Student: The target is cobalamin biosynthesis protein CbiG from Paenochrobactrum, possibly just one domain of it: MRPLLMAVLGIGFSSAAKPAEVVELVRNVTAGHQIDGIATIASKRGSAVISALAAAFKVPVFFYEASELETMATRLKNPSDQLFKRIGCHGVAEAAALLAAGKHAVLIVEKVSFANATFALAQTG

The starting design is a minibinder of 63 residues: MARRAYEYYNFGSPGYLRFIRRRFRAFYRRLRRRGADRFTEDDIEELEELLAMLRELREARAA

Computed backbone of the complex, before any changes:
């Protein structure tokens, strides 16, 4: 049976994140799921982490402004008021994944946090 | 300056075209499941987003 659903990895990461380490974390978080895209906040455009992910997984990368991510605030499982005060959205990883996977997408992996990176996985409805 | 690697993987790549196709298939399958042939505002917005992705691809190939 071929899967008809698609999945998007949402990601947030700090300036301390190292590209090779993030790639390995993504492989672990997505084990058992084929991802079809990666999504993150627009301020990460041009990051070495994003370049490494694009090269390793060969899927499109989508960038969203904080205001776009905030449209998903009521759908977040793990919202952060502190993040909202700092950058203007309550979450990056879950919100970006849901946006790229479509309006009826669902989170199949809720936010997973590591020292320098966070991930989520959304699937089309 | 030359396009960055992540823009390459977004435009003109098999992965981007496959992503768009899978989004359209998911959209179509969901409309088929609903029973009544009516569109909601969310459906219109989703279709507009998918169209914008196709327009971006067309513009990138024309450049």
């Amino acid at each position: 049976m071929r899967p008809l659903l698609m999945a998007v990895l949402g990601i947030g990461f700090s300036s301390a994140a190292k590209p090779a380490e993030v790639v390995e974390l993504v492989r672990n978080v997505t084990a058992g799921h084929q991802i079809d895209g990666i999504a993150t906040i627009a301020s990460k455009r041009g990051s070495a982490v994003i370049s490494a992910l694009a090269a390793a997984f060969k899927v499109p990368v989508f960038f969203y402004e904080a205001s776009e991510l905030e449209t998903m605030a009521t759908r977040l499982k793990n919202p952060s008021d502190q993040l909202f005060k700092r950058i203007g959205c309550h979450g990056v990883a879950e919100a970006a994944a849901l946006l790229a996977a479509g309006k009826h997408a669902v989170l199949i992996v809720e936010k997973v946090s590591f020292a320098n990176a966070t991930f989520a996985l959304a699937q089309t409805g | 300056m030359a396009r960055r690697a992540y823009e390459y993987y977004n435009f003109g790549s098999p992965g981007y075209l496959r992503f768009i196709r899978r989004r359209f298939r998911a959209f179509y399958r969901r409309l088929r499941r609903r029973g009544a042939d009516r569109f909601t505002e969310d459906d219109i917005e989703e279709l507009e987003e998918l169209l914008a992705m196709l327009r971006e691809l067309r513009e990138a190939r024309a450049a």

Where do the two meet?

Tutor: All structures and binding outcomes here are computed from predicted complexes, not measured. The binder's opening loop lies along the target strand carrying V61, F62 and F63. Its first helix covers a largely nonpolar patch formed by target M6, V8, P60 and F62, bordered by the acidic D36. Its second helix reaches target K103.

Student: The first step is N10V. Does it strengthen or weaken the complex?

Tutor: It is predicted to do neither. In the binder's loop, N10 rests against target P60 and V61 and hydrogen-bonds to the V61 backbone. Valine's side chain cannot make that bond and loses steady contact. New interactions, including a salt bridge from binder E7 to target R45, may compensate. The starting design remains the running best.

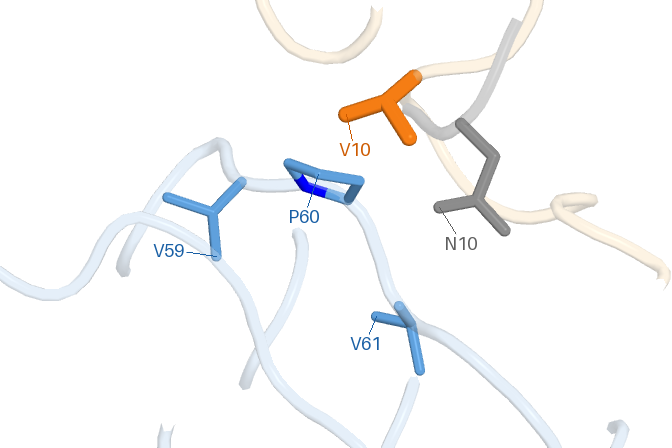
N10V beside target V59, P60 and V61, with the old side chain gray, the new one orange and target residues blue. In every panel, a dashed line is a polar contact in that particular model; some don't hold up in repeat predictions, and the text doesn't count them.

Student: True or false: the Y6T variant would outperform the running best.

Tutor: False, the predictions tie, so Y6 stays. This loop tyrosine touches target G46, I50 and F63, while the smaller threonine settles against V61 and F62, apparently an even trade.

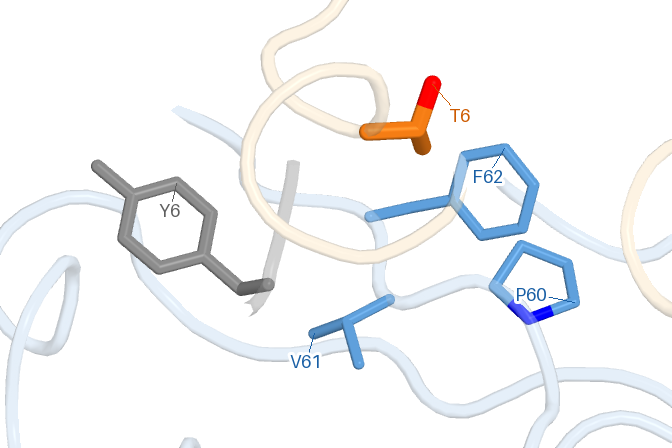
Y6T with target P60, V61 and F62, the old binder laid onto the new pose.

Student: Tighter or looser binding after Y8V and A26V?

Tutor: Much tighter, as modelled, and this becomes the running best. In the loop, Y8 has no lasting contact, whereas the binder's new V8 meets target F62. In the first helix, V26 keeps alanine's contact with target T124 and adds G125. The pose also shifts: binder Y9 pairs backbone to backbone with target V61, and binder E7 forms a salt bridge with target R45. Valine favors extended backbones, which may help the loop lie along the strand, but neither mutation can be credited alone.

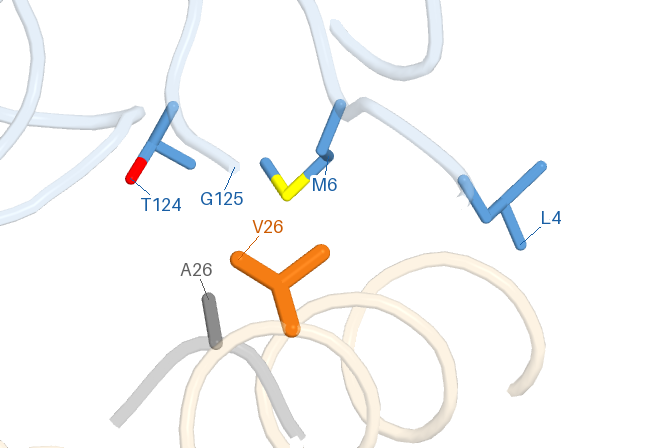
A26V with target L4, M6, T124 and G125.

Student: Are E7F and R18Y tolerated without loss of affinity?

Tutor: No, predicted affinity falls sharply. E7 has the salt bridge to target R45 and a backbone hydrogen bond with F63. Phenylalanine loses the bridge, leans on F63 and pairs with target V61 instead, suggesting that the loop slips along the strand. In the first helix, R18 bonds to the backbone of target K58, while tyrosine finds no steady partner. Either change could be responsible.

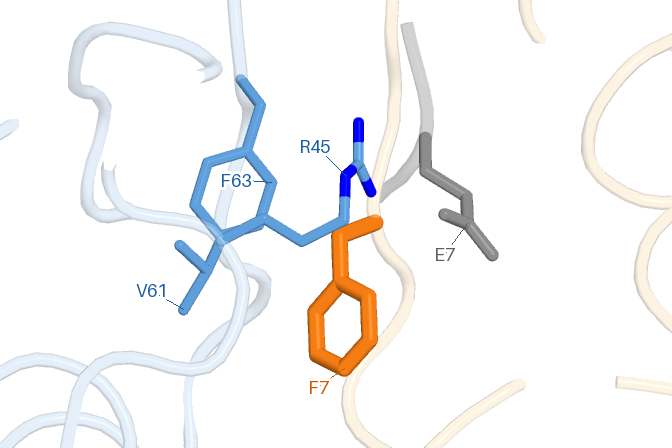
E7F with target R45, V61 and F63.

Student: Do Y6K, Y9E and R21M together strengthen or weaken the complex?

Tutor: They weaken it in the prediction. Binder position 6 swaps packing against target Y64 for a salt bridge with E65. E9 keeps the backbone bond to target V61 and contact with F63, but loses tyrosine's packing against A54 and V61. A charge may suit that nonpolar patch poorly. Position 21, in the first helix, has no steady contact either way.

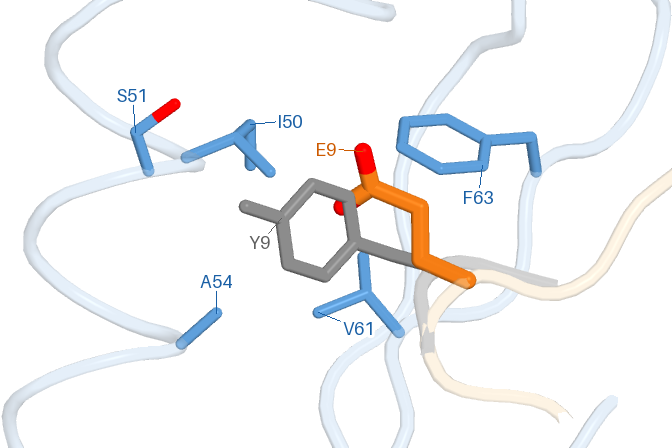
Y9E with target I50, A54, V61 and F63.

Student: True or false: R22E would outperform the running best.

Tutor: False, it is expected to underperform badly. From the first helix, R22 lies against target M6 and forms a salt bridge with D36. Glutamate keeps the M6 contact and bridges to target R2 instead. That seems a poor substitute, probably because it leaves an acid near the acidic D36.

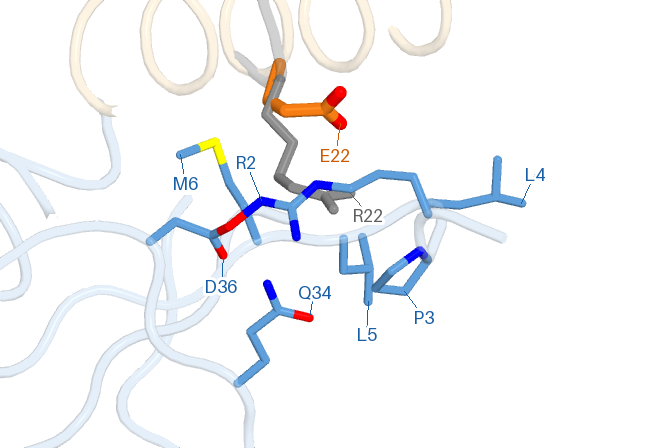
R22E with target R2, M6 and D36.

Student: Tighter or looser after R4I?

Tutor: Looser, by prediction. The loop's R4 only grazes target Y64, and isoleucine packs against both F62 and Y64. However, binder V8 loses target F62, and binder Y9 and R18 lose their bonds to the target backbone. The local gain appears to cost the loop its alignment.

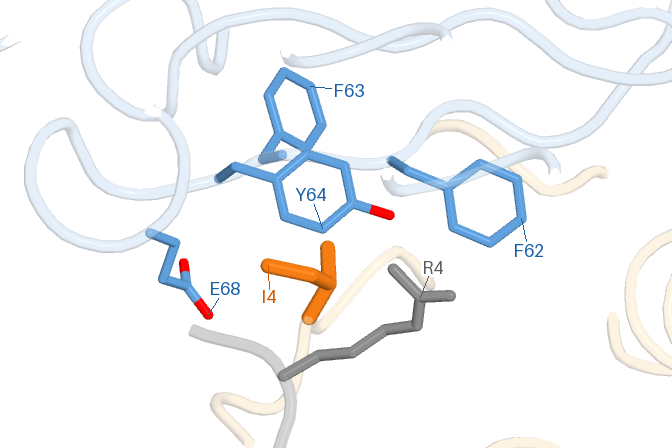
R4I with target F62, F63, Y64 and E68, the old binder laid onto the new pose.

Student: Is the combination of E7F, F19L and R25Y tolerated?

Tutor: No, computed affinity drops steeply, and the variant cannot be placed reliably, so its contacts are unknown. In the running best, E7 holds target R45 and F63, R25 touches target L4, and F19 nestles among target M6, V8, D36, G37, P60 and F62. Leucine may underfill that site beneath the first helix, though its effect is not isolated.

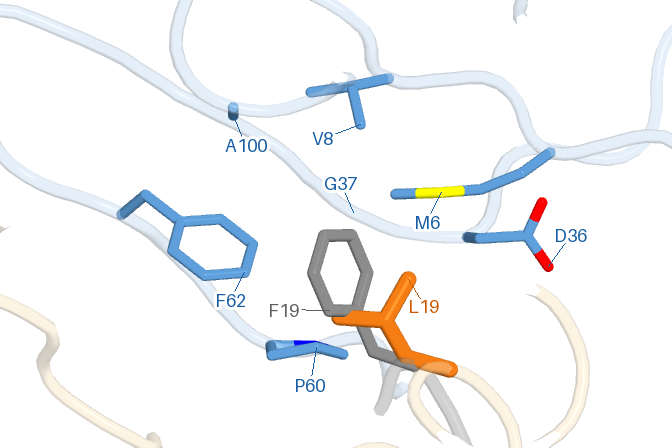
F19L with target M6, V8, P60 and F62.

Student: Do Y9L, R34Y and E49Y strengthen or weaken the complex?

Tutor: Neither, as modelled, so they are not kept. Leucine preserves Y9's packing against target A54, V61 and F63 and its backbone bond, suggesting that a ring is unnecessary there. On the helices, position 34 loses a faint contact with target H104, and position 49 goes from skimming target L99 to skimming F62 and Y64.

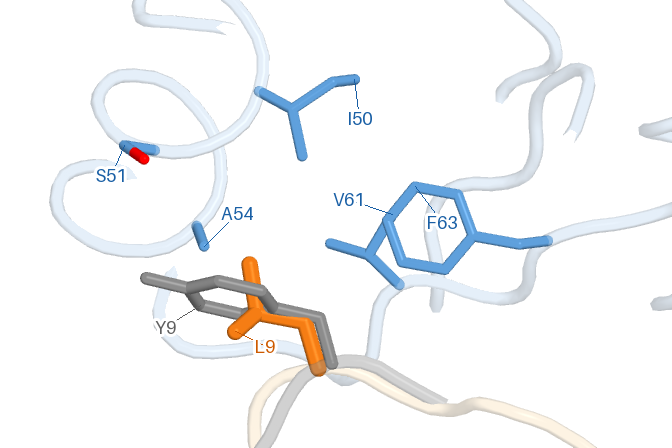
Y9L with target A54, V61 and F63.

Student: True or false: Y6V with Y9R would outperform the running best.

Tutor: False, it is predicted to underperform. Valine loses Y6's contact with target Y64. Arginine gives up both Y9's nonpolar packing and its backbone bond to target V61, and merely brushes R45. This again hints that charge is unwelcome at position 9, although Y6V may contribute.

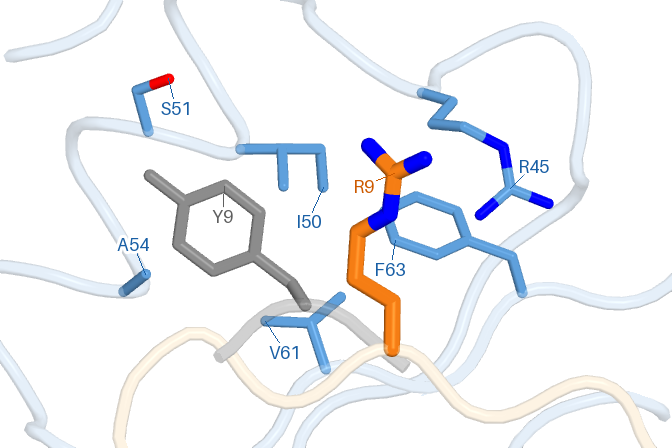
Y9R with target R45, A54, V61 and F63.

Student: Tighter or looser after E46S?

Tutor: Looser, in the model. E46, on the second helix, sits at the edge of target K103 and H104, and serine makes no steady contact. Such light contacts explain little, but losing a longer-range attraction to K103 is plausible.

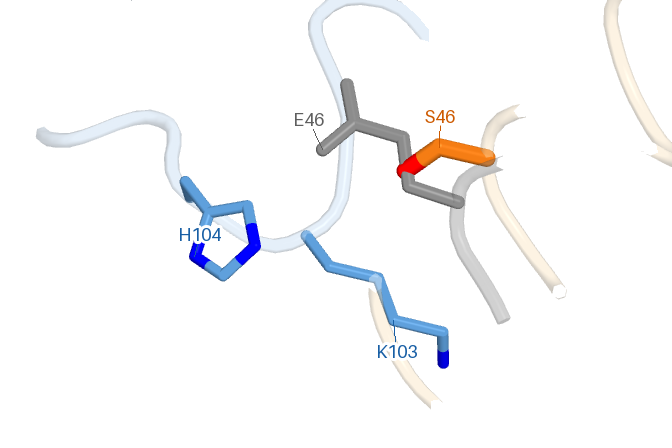
E46S with target K103 and H104.

Student: Is F11P tolerated without loss of affinity?

Tutor: Yes, and predicted affinity even improves, making this the running best. Neither residue has a lasting contact with the target, so contacts don't explain the gain. Proline restricts the backbone and might hold the loop in a shape suited to binding.

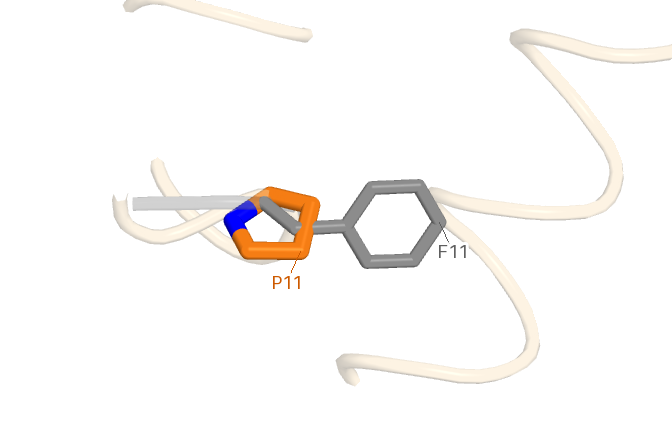
F11P, with no target residue close enough to be drawn.

Student: Do Y16R, R22H and D42P strengthen or weaken the complex?

Tutor: They greatly weaken the modelled complex. In the first helix, R16 retains tyrosine's contacts with target P60 and F62 and adds a bond to the V61 backbone. But H22, shorter than arginine and mostly neutral, loses the salt bridge to target D36 and the bond to the L5 backbone. P42 loses the salt bridge to target K103 and could disturb the second helix. The damage may be shared.

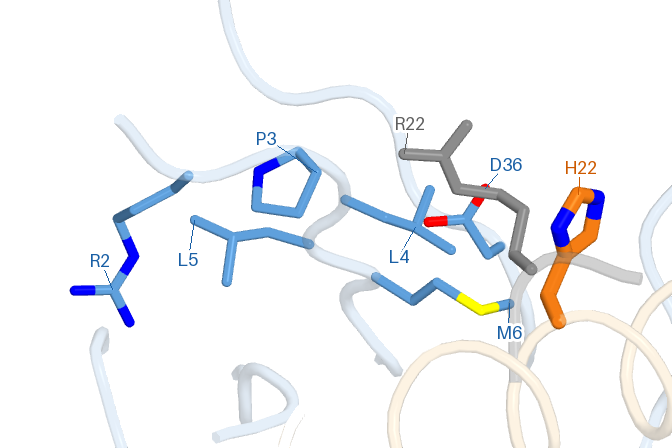
R22H with target L5, M6 and D36.

Student: True or false: E7Y with F19R would outperform the running best.

Tutor: False, it is predicted to fall far behind, with no trustworthy pose from which to read contacts. E7Y removes the acid that pairs with target R45. F19R puts a charge where the ring sits among target M6, V8, P60 and F62. Burying a charge is usually costly, so that is a likely cause, though unproven.

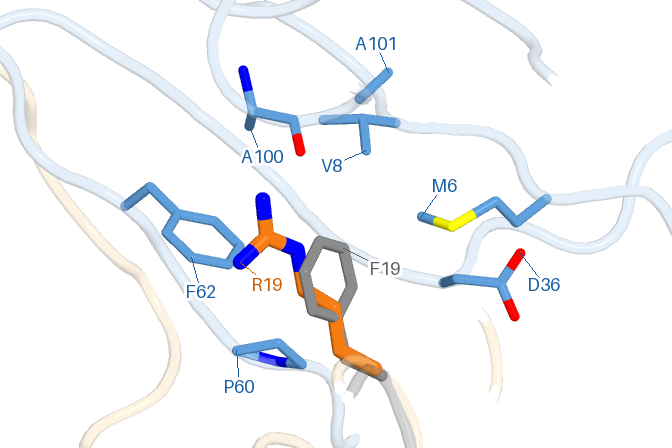
F19R with target M6, V8, P60 and F62, the variant laid onto the earlier design's pose.

Student: Tighter or looser after A5S, Y9S and E45W?

Tutor: Neither, really, in the prediction, so the running best stands. S5 adds a hydrogen bond to target E68, which alanine only touches. S9 loses tyrosine's packing against target I50, A54 and F63, but keeps the backbone pairing with V61 and adds another bond to it. On the second helix, W45 forfeits the salt bridge to target K103. Gains and losses may cancel.

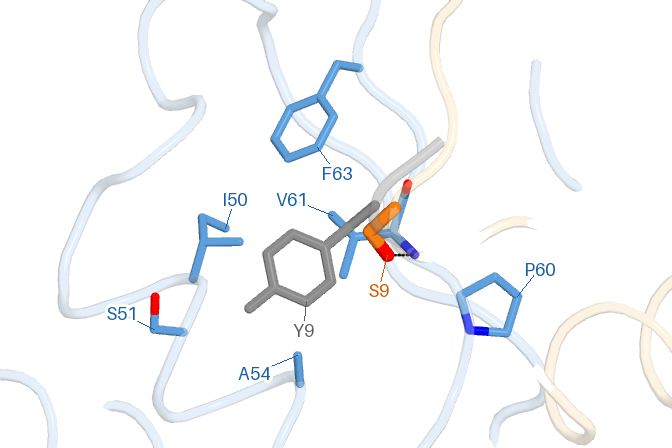
Y9S with target I50, A54, V61 and F63.

Student: Is V26T tolerated without loss of affinity?

Tutor: No, predicted affinity is lost. V26 fits against target L4, T124 and G125, while threonine keeps only T124, and binder R25 also loses L4. The two side chains are similar in shape, so the site probably prefers a methyl group to a hydroxyl.

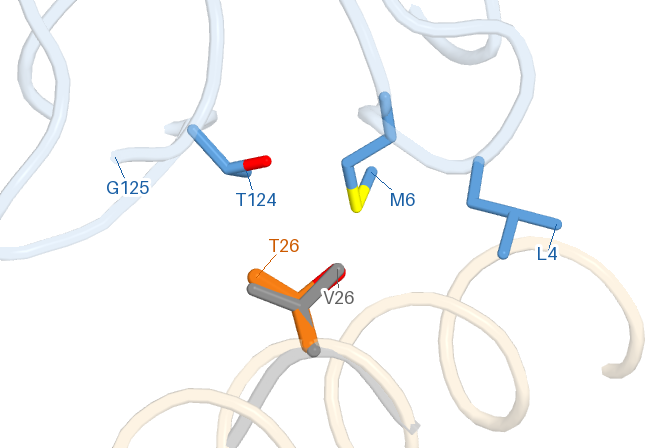
V26T with target L4, M6, T124 and G125.

Student: Do Y6K, E7H and R23K strengthen or weaken the complex?

Tutor: They strengthen it, by prediction, and all three join the running best. K6 trades tyrosine's packing against target F62 and Y64 for a hydrogen bond from its own backbone to target R45. H7 loses the R45 salt bridge, but keeps the backbone pairing with target F63 and adds a side-chain bond to that backbone. In the first helix, K23 stays against target M6 without arginine's bond to A100. Binder R22 also gains a bond to the backbone of target P3. The new hydrogen bonds may outweigh the losses, but the credit belongs to the set.

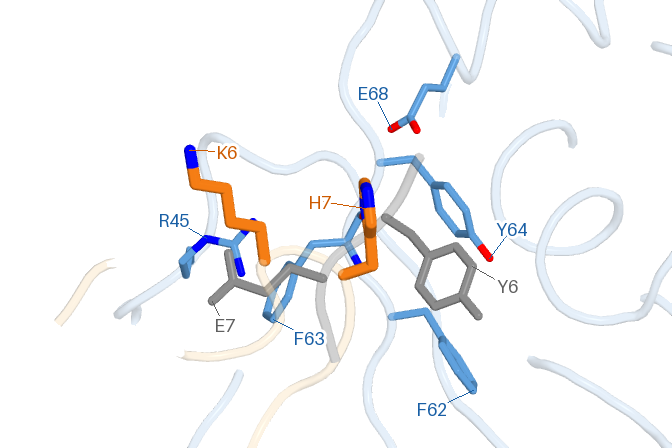
E7H and Y6K with target R45, F62, F63 and Y64.

Student: True or false: R22S would outperform the running best.

Tutor: False, it is expected to underperform. R22 bridges to target D36, bonds to the P3 and L5 backbones, and lies against L4 and the like-charged R2. Serine touches only target M6. Since no acid is introduced this time, arginine's own reach and charge seem to matter.

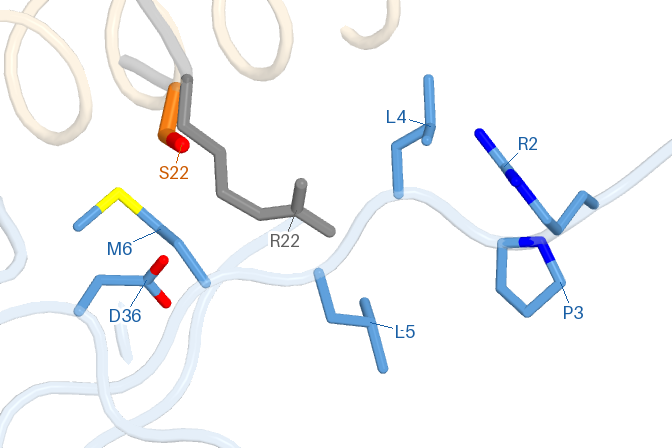
R22S with target P3, L5, M6 and D36.

Student: Tighter or looser after G12D and R61A?

Tutor: Looser, as computed. Binder positions 12, in the loop, and 61, in the second helix, have no steady target contact before or after, so the interface offers no clear explanation. Glycine may permit a turn that aspartate makes less easily.

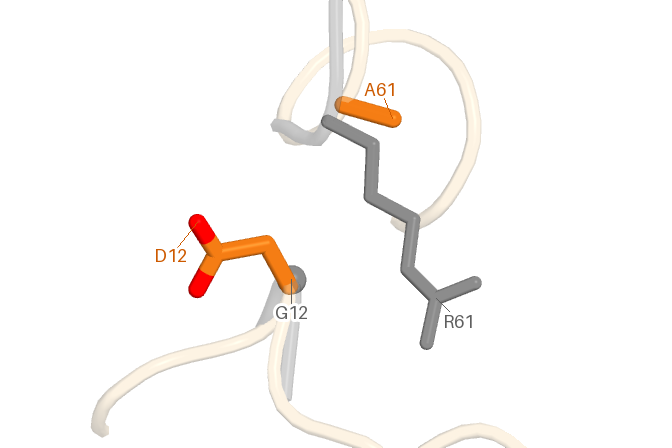
G12D and R61A, with no target residue close enough to be drawn.

Student: Which design comes out best overall?

Tutor: The one carrying Y6K, E7H, Y8V, F11P, R23K and A26V. It is predicted to bind far better than the start, with a confidently modelled interface. Its sequence is: MARRAKHVYNPGSPGYLRFIRRKFRVFYRRLRRRGADRFTEDDIEELEELLAMLRELREARAA

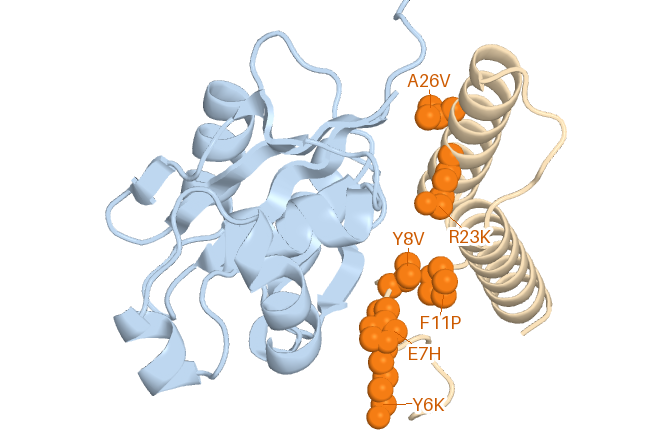
The whole final complex, with the target pale blue, the binder pale orange and side chains that differ from the start as orange spheres.

Student: So what does this target want from a binder?

Tutor: The predictions favor a loop that pairs with the target's strand, through backbone bonds from binder positions 7 and 9 to target F63 and V61, with a valine between them against F62. Histidine or glutamate suits position 7. Tyrosine suits position 9, where variants with leucine or serine tie and those with a charge do worse, always alongside other mutations. Proline is favored at 11 despite making no steady contact.

On the first helix, they favor phenylalanine at 19 in the patch around target M6, V8, P60 and F62, arginine at 22 to reach target D36 and the nearby backbone, and a nonpolar valine at 26 against target L4 and T124. Single mutations support 22 and 26, while the case for 19 rests on contacts and combined changes. On the second helix, they favor acidic residues facing target K103.

The changes to avoid, going by the predictions, are shrinking or charging position 19, shortening 22 or reversing its charge, making 26 polar, and adding nonpolar contact in the loop at the expense of its backbone pairing.